Q: A single tyrosine on the target meets side chains from two helices of the starting minibinder. That target is a bacterial fertility inhibition protein.

Its sequence is: MMFWNRNKKEKAAAGNEKNRFDHLLSVAEKLPVEALPDLIRAIVRPVQSDFLLAVAEEGTDARPDMTPQEFFFEGLIQVQSYEKMKEGELDGADYPLSLASDMVLPWPWSLTRYIDNVSHIGTRKGRPWKQDKINHYVDLWLPWRIGFVRGGNHSITAGILAGEGTVIPEHVYDMSWLFELVRTDGNHWFVDGQKAEAVKSGRSAAVFEIGRLLTEGAKNG

The 84-residue binder starts as: MDEELRRYIALVDKGNPTDEEMKRMLDFLIERAEEIRAARRRGEPSGLSPDRIHDLQFLLGYLQGKPKVDPDILEQINDTFSRH

Structure prediction before any mutation:
């Protein structure tokens, strides 16, 4: 009884993620290419919110398990090529990120640092958020324009919550080469045409494929 | 150091480093950070090119997502690499 009930719930959850994926892609396909970044931000915003809240809600080390490298899927690391990332690297100075509006994903872990940074950082609190290039590091992944925080997680969290600040990314990677190797149908990820792991997040799968549409739209002008 | 750095990058690119391999990577990064900090205390350049710093930052980024690694240590190392 308990075993088959659990398996049925897992299949129902997978079906819900597939439905979410399909509906998001249906919307994306009806949008002009210039609007696709807005849809990506809408999908990623709940993920950003979860990252921003976990420590405040549940305490130190309560951050979500999802790492920046696993944002799309766990097996992405096996497809990642450092050499290809370096070949596609762009100048961070051309890609300033607004903490108020861009999808910068900090991953705070310390309740003490959370309280301290949120208490003191922000124009309303007398300390406007400013990038400290020694402490604030963001890697930007294109075409999705998602910023993964490598350093300054609590300070960047405070900036996002205060709705202010600009970050020059440390590295900007054009990851569009992934689209030649990876795709998803909302049920499974496929690597080099071979079925790989099941989709755990229909949102993450949708973001990936919307990036493909964005890249294809840019080429067609 | 270039050879060891290349081996760790290849290990990450291949995927699925063991816990022991990740611990060795972390120790390697700690040692590189200590060397940079020591050079800074002496008022000397670290001797590391921007490309090597980028390589070290790539390895560090991989470790940032691992629950077995103290995030405070990782941020201290990252602060050191970025001050280069």
């Amino acid at each position: 009884m308990m075993f088959w009930n659990r398996n049925k719930k897992e299949k129902a959850a997978a079906g819900n993620e597939k439905n979410r994926f399909d509906h998001l892609l249906s919307v994306a396909e009806k949008l002009p290419v210039e609007a696709l970044p807005d849809l990506i931000r809408a999908i990623v915003r709940p993920v950003q919110s979860d990252f921003l809240l976990a420590v405040a809600e549940e305490g130190t080390d309560a951050r979500p398990d999802m790492t920046p490298q696993e944002f799309f899927f766990e097996g992405l690391i096996q497809v990642q090529s450092y050499e290809k990332m370096k070949e596609g690297e762009l100048d961070g100075a051309d890609y300033p990120l607004s903490l108020a509006s861009d999808m910068v994903l900090p991953w705070p872990w310390s309740l003490t640092r959370y309280i301290d940074n949120v208490s003191h950082i922000g124009t309303r609190k007398g300390r406007p958020w400013k990038q400290d290039k020694i402490n604030h590091y963001v890697d930007l992944w294109l075409p999705w324009r998602i910023g993964f925080v490598r350093g300054g997680n609590h300070s960047i969290t405070a900036g996002i919550l205060a709705g202010e600040g600009t970050v020059i990314p440390e590295h900007v990677y054009d990851m569009s080469w992934l689209f030649e190797l990876v795709r998803t149908d909302g049920n499974h990820w496929f690597v080099d045409g071979q079925k790989a792991e099941a989709v755990k997040s229909g949102r993450s799968a949708a973001v990936f494929e919307i990036g493909r549409l964005l890249t294809e739209g840019a080429k067609n002008g | 150091m270039d050879e060891e750095l290349r081996r760790y990058i290849a290990l990450v690119d291949k995927g699925n480093p063991t816990d022991e391999e990740m611990k060795r990577m972390l120790d390697f990064l700690i040692e590189r950070a200590e060397e940079i900090r020591a050079a800074r205390r002496r008022g000397e350049p670290s001797g590391l090119s921007p490309d090597r710093i980028h390589d070290l930052q790539f390895l560090l980024g991989y470790l940032q997502g691992k629950p077995k690694v103290d995030p405070d240590i990782l941020e201290q190392i990252n602060d050191t690499f970025s001050r280069h």

How do the two meet?

A: The tyrosine is target Y82, which lies against binder helices 1 and 3, while helix 4 reaches target W109, R113 and Y137. All structures here are computed, and every effect on binding is a judgment from a model's scoring of the interface, not a measurement.

Q: What comes of H54->R in helix 3 together with S82->R in helix 4?

A: This variant is predicted to bind more tightly and becomes the best design so far. Binder H54 hydrogen-bonds to target H171 and Y173; R54 instead lies against K86 and H171 and forms a salt bridge with E89. Binder R82 keeps the serine's packing on target I134 and Y137, adding a hydrogen bond to the K133 backbone and a salt bridge with E170. Pairing each arginine with a glutamate plausibly helps, though neither edit can be credited alone.

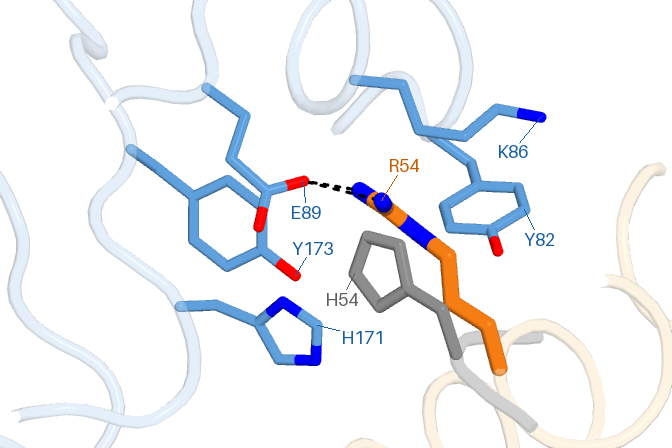
H54->R near target K86, E89, H171 and Y173, with the old side chain gray, the new one orange and target residues blue. In every panel, a dashed line is a polar contact in that particular model; some don't hold up in repeat predictions, and the text doesn't count them.

Q: With both arginines kept, what about I9->L and K14->R in helix 1?

A: The pair ranks worse and is dropped. Binder L9 rests on target Y82 as the isoleucine does, and position 14 only grazes target Q78 either way. Binder D13 loses its packing on Y82, so these conservative edits may subtly shift the fit around that ring.

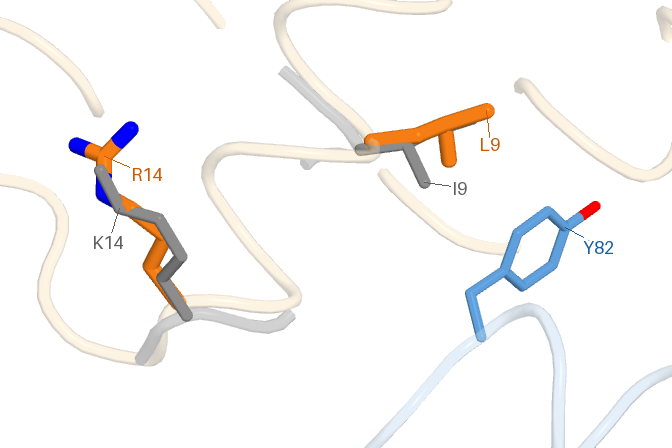
I9->L and K14->R, shown with target Y82.

Q: And P67->Q, in the loop between helices 3 and 4?

A: It is inferior by the score. The glutamine keeps the proline's contact with target D65, hydrogen-bonds to its backbone and reaches W107. Other hydrogen bonds appear too, but binder K66 loses its salt bridge with target E70. That pairing, or proline's stiffening of the loop, may matter more than the gains.

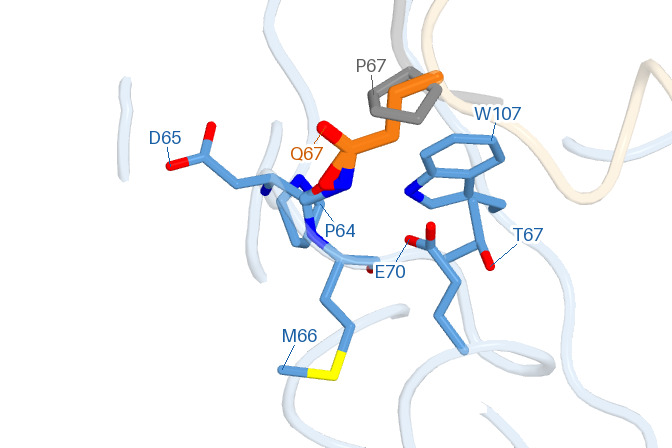
P67->Q near target D65, E70 and W107.

Q: How does R54->F fare?

A: The variant is predicted to bind more weakly. The ring spreads across target Y82, K86, E89, H171 and Y173, and binder D51 and D55 gain salt bridges with K86. Phenylalanine cannot pair with E89, however, which suggests that charge here is worth more than broad packing.

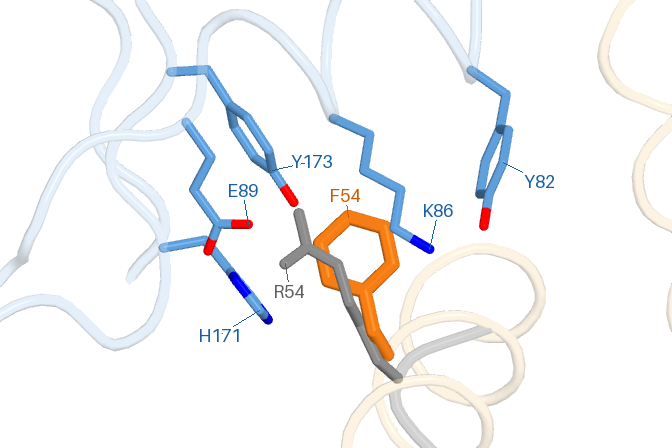
R54->F among target Y82, K86, E89, H171 and Y173.

Q: What happens with Q64->W in helix 3 and E75->M in helix 4?

A: They rank far worse, and the model cannot place the binder reliably. In the best design so far, binder Q64 packs on target R150 and hydrogen-bonds to its backbone, while binder E75 lies against target W109 and pairs with R113. Hydrophobic replacements probably sacrifice those polar links, but either edit could be responsible.

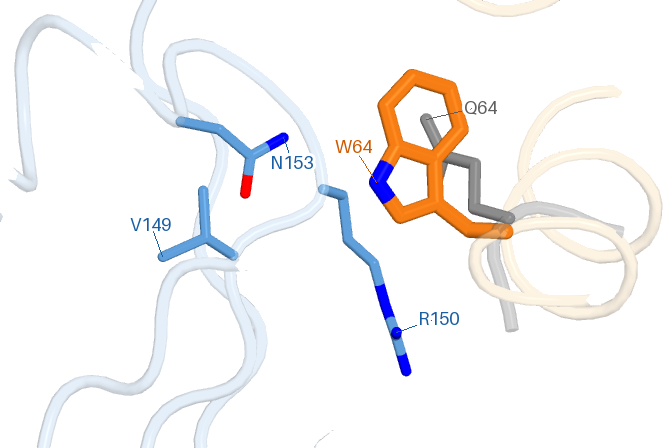
Q64->W laid onto the earlier design's pose, near target V149, R150 and N153.

Q: What does R54->A do?

A: It is predicted to be damaging. Alanine only brushes target Y82, giving up the packing on K86 and H171 and the bridge to E89. Both small and large uncharged side chains thus fall short of arginine, supporting a role for its charge.

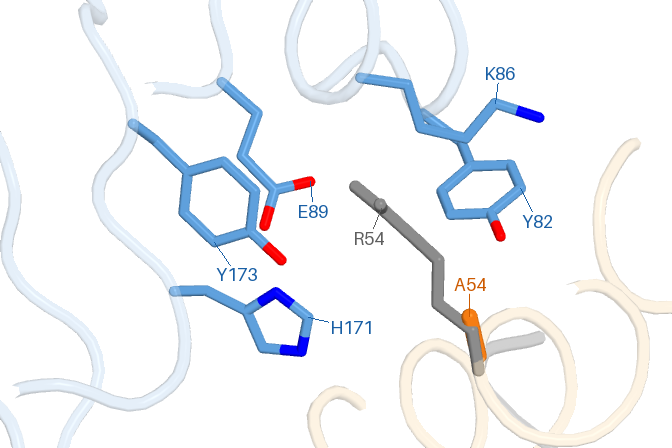
R54->A with target Y82, K86, E89, H171 and Y173.

Q: How about Y62->V in helix 3 with R82->E?

A: This variant is far inferior by the score, and its binding position is uncertain. Binder Y62 has no consistent target contact, though it could support the fold. Glutamate at binder position 82 would face target E170 with a like charge, so repulsion is a plausible cause, but the edits cannot be separated.

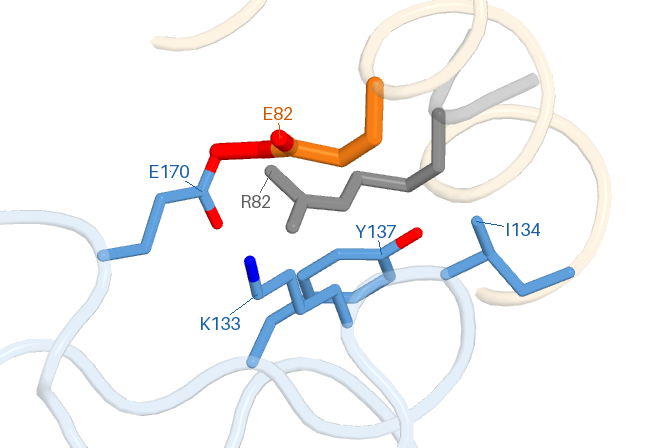
R82->E near target K133, I134, Y137 and E170.

Q: And E75->L with R82->Y?

A: The combination is predicted to be highly damaging, and no dependable complex emerges. Leucine and tyrosine could in principle still pack, but neither can form the original salt bridges to target R113 and E170. Helix 4 may depend on one or both of these anchors.

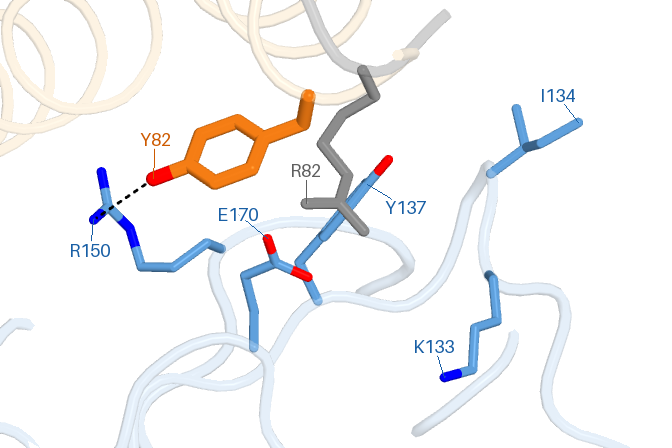
R82->Y with target K133, I134, Y137, R150 and E170.

Q: Where does G61->N, in helix 3, land?

A: It ranks worse. Glycine hardly reaches target R150, whereas asparagine packs on it and hydrogen-bonds to target D139. Meanwhile binder P67 loses contact with target D65. Adding a side chain may nudge the helix and following loop out of place, so a new hydrogen bond need not be a net gain.

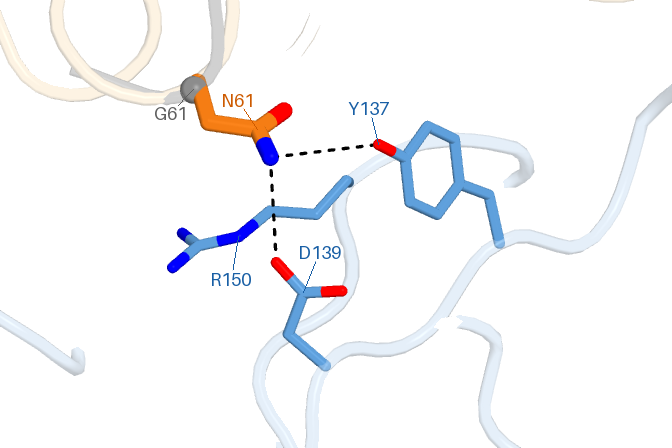
G61->N near target Y137, D139 and R150.

Q: What follows from R54->L and R82->M?

A: The variant is predicted to bind far more weakly, with no trustworthy placement. Both replacements offer hydrophobic bulk without the charge that pairs with target E89 and E170. The result fits a need for those salt bridges, without showing each one's share.

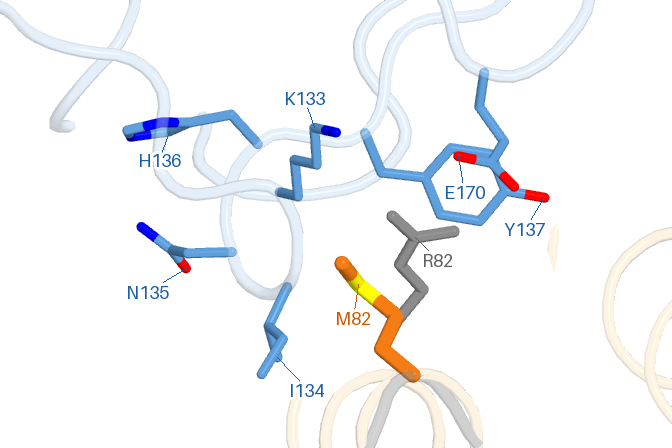
R82->M laid onto the earlier design's pose, near target K133, I134, Y137 and E170.

Q: How does F58->R in helix 3 turn out?

A: It ranks far worse, leaving the docking unresolved. Binder F58 packs against target Q80 and Y82. Arginine replaces a flat, nonpolar ring with a flexible, charged chain that is costly to bury, so this patch probably prefers the ring.

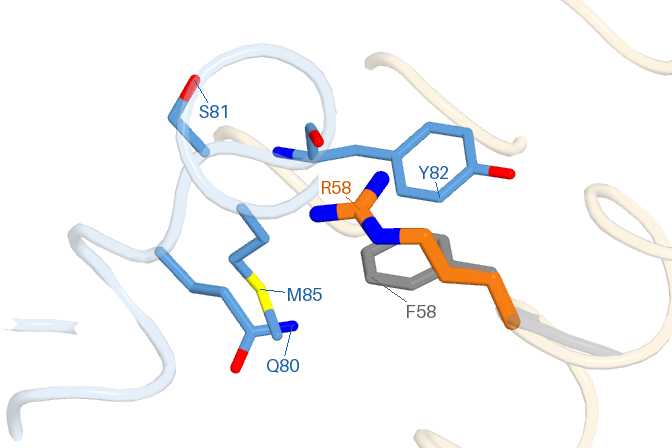
F58->R laid onto the earlier design's pose, near target Q80, S81, Y82 and M85.

Q: What about Q64->P?

A: It is far inferior by the score, again without a reliable complex. Proline cannot donate the glutamine's hydrogen bond to the target R150 backbone, and it may distort helix 3. As a lone edit, it shows that this position is sensitive in the predictions.

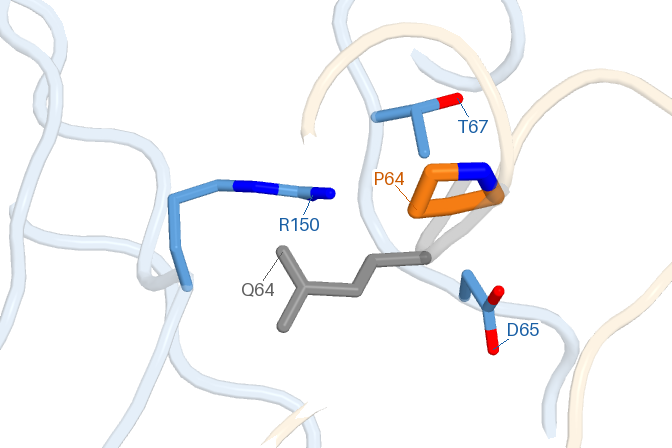
Q64->P near target D65, T67 and R150.

Q: And G15->L, in the loop after helix 1, with P71->V in helix 4?

A: Together they are predicted to be severely damaging, and the binder's placement is unclear. Binder G15 only skims target Q78, while binder P71 sits against target R63 and W109. Glycine permits unusual turns, and proline suits both helix starts and stacking on tryptophan, so either loss could matter.

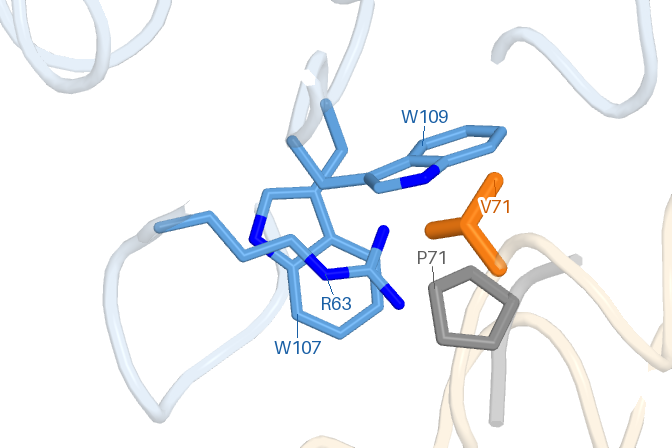
P71->V laid onto the earlier design's pose, with target R63, W107 and W109.

Q: What does N78->L in helix 4 do?

A: It is predicted to be advantageous and joins the two arginines in the best design so far. Both side chains pack on target Y137, but leucine's nonpolar surface probably suits the ring better. Binder Q57 and Q64 also gain hydrogen bonds to target R150, although binder D13 loses its packing on target Y82.

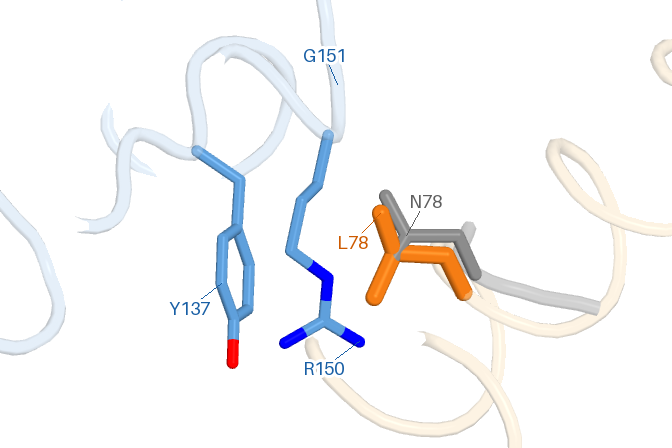
N78->L beside target Y137, R150 and G151.

Q: From there, how do D55->L in helix 3 and L78->Q fare?

A: They rank far worse. Binder L55 still touches target Y82 but lacks the aspartate's hydrogen bond to it. Binder Q78 stays on target Y137 and bonds to the R150 backbone, yet makes that spot polar again. Binder R54 also trades its packing on target K86 for Y82. Either edit could drive the decline.

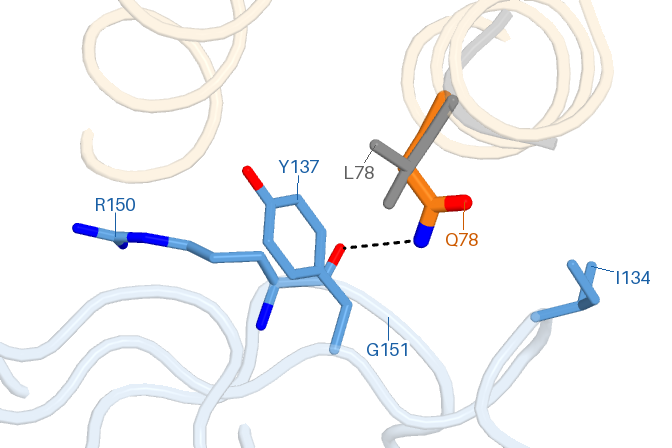
L78->Q near target I134, Y137, R150 and G151.

Q: What about D13->S in helix 1 and L60->K in helix 3?

A: This variant is predicted to bind much more weakly, and the model settles on no convincing arrangement. Binder D13 packs on target S81 and hydrogen-bonds to the Y82 backbone, which serine may be too short to reach. Binder L60 lies at the fringe of target R150, where lysine could bring repulsion. Both explanations remain guesses.

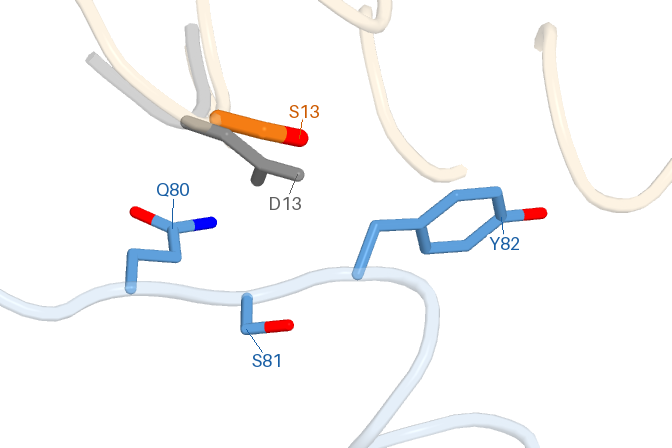
D13->S laid onto the earlier design's pose, with target Q80, S81 and Y82.

Q: And Q57->E in helix 3?

A: It is superior by the score and is carried forward. Glutamate keeps the hydrogen bond to target Y137 and the one from its own backbone to R150, and adds packing on Y137. Binder D72 gains a hydrogen bond to target W109. Negative charge near R150 may help, though no salt bridge appears.

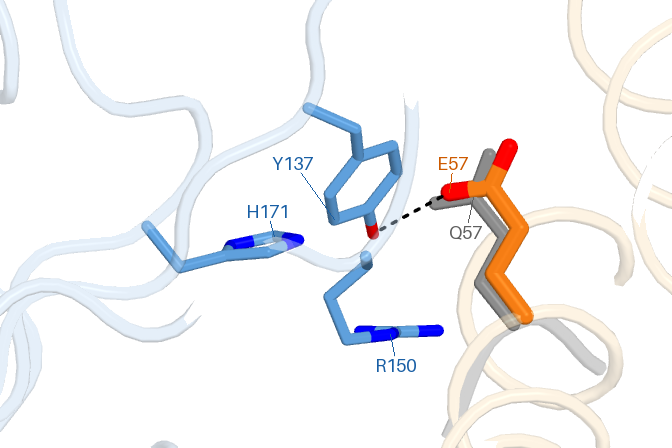
Q57->E with target Y137, R150 and H171.

Q: How do E57->M and L78->W compare with that?

A: They rank far worse and are dropped. Binder M57 still packs on target Y137 but loses both hydrogen bonds, while binder W78 spreads over target N135, Y137 and G151. Some contacts appear elsewhere, but binder P67 and D72 lose their packing on target W107 and W109. Lost polar links or excess bulk may unseat the binder.

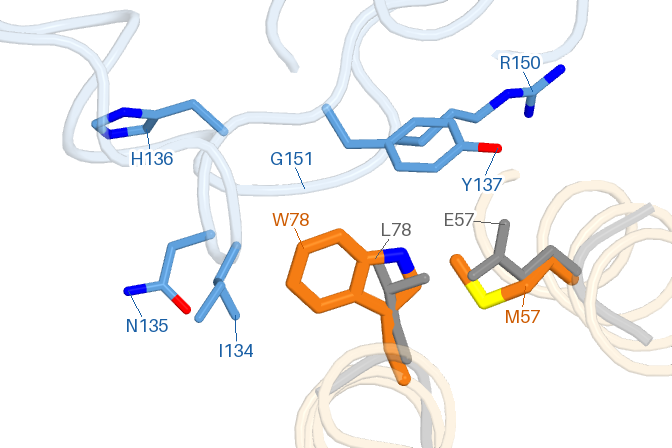
L78->W and E57->M near target N135, Y137, R150 and G151.

Q: Which design comes out best overall?

A: The one carrying H54->R, Q57->E, N78->L and S82->R. It ranks far better than the start, and its predicted interface is confident.

Its sequence is: MDEELRRYIALVDKGNPTDEEMKRMLDFLIERAEEIRAARRRGEPSGLSPDRIRDLEFLLGYLQGKPKVDPDILEQILDTFRRH

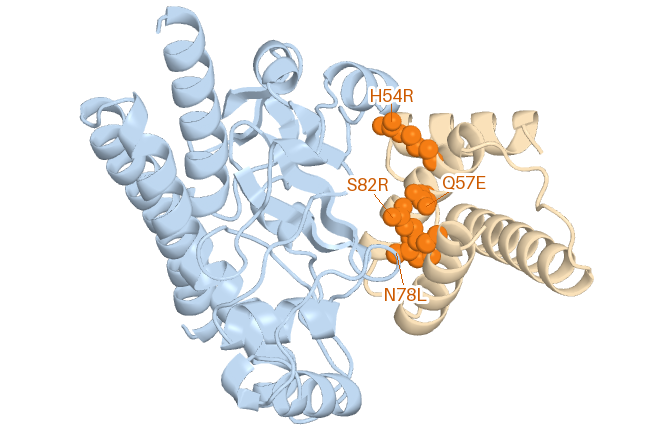
The final complex, target pale blue and binder pale orange, with side chains that differ from the start as orange spheres.

Q: What does this target want from a binder?

A: The predictions favor nonpolar packing on its aromatic residues, surrounded by matched charges and hydrogen bonds. Target Y82 takes the ring of binder F58, supported by I9, D13 and D55. Target Y137 suits leucine at binder position 78 and glutamate at 57. Binder Q64 hydrogen-bonds to target R150, and binder P67 and P71 cover target W107 and W109.

For charge, the predictions favor arginines at binder positions 54 and 82, facing target E89 and E170, with binder D72 and E75 facing target R113 and binder K66 facing target E70. The evidence for 54 includes single edits, whereas 75 and 82 change only in pairs, and 66 and 72 are untested.

They disfavor trading salt bridges for hydrophobic bulk, putting arginine at binder position 58 or proline at 64, and replacing G61 with asparagine or P67 with glutamine, even where new contacts appear.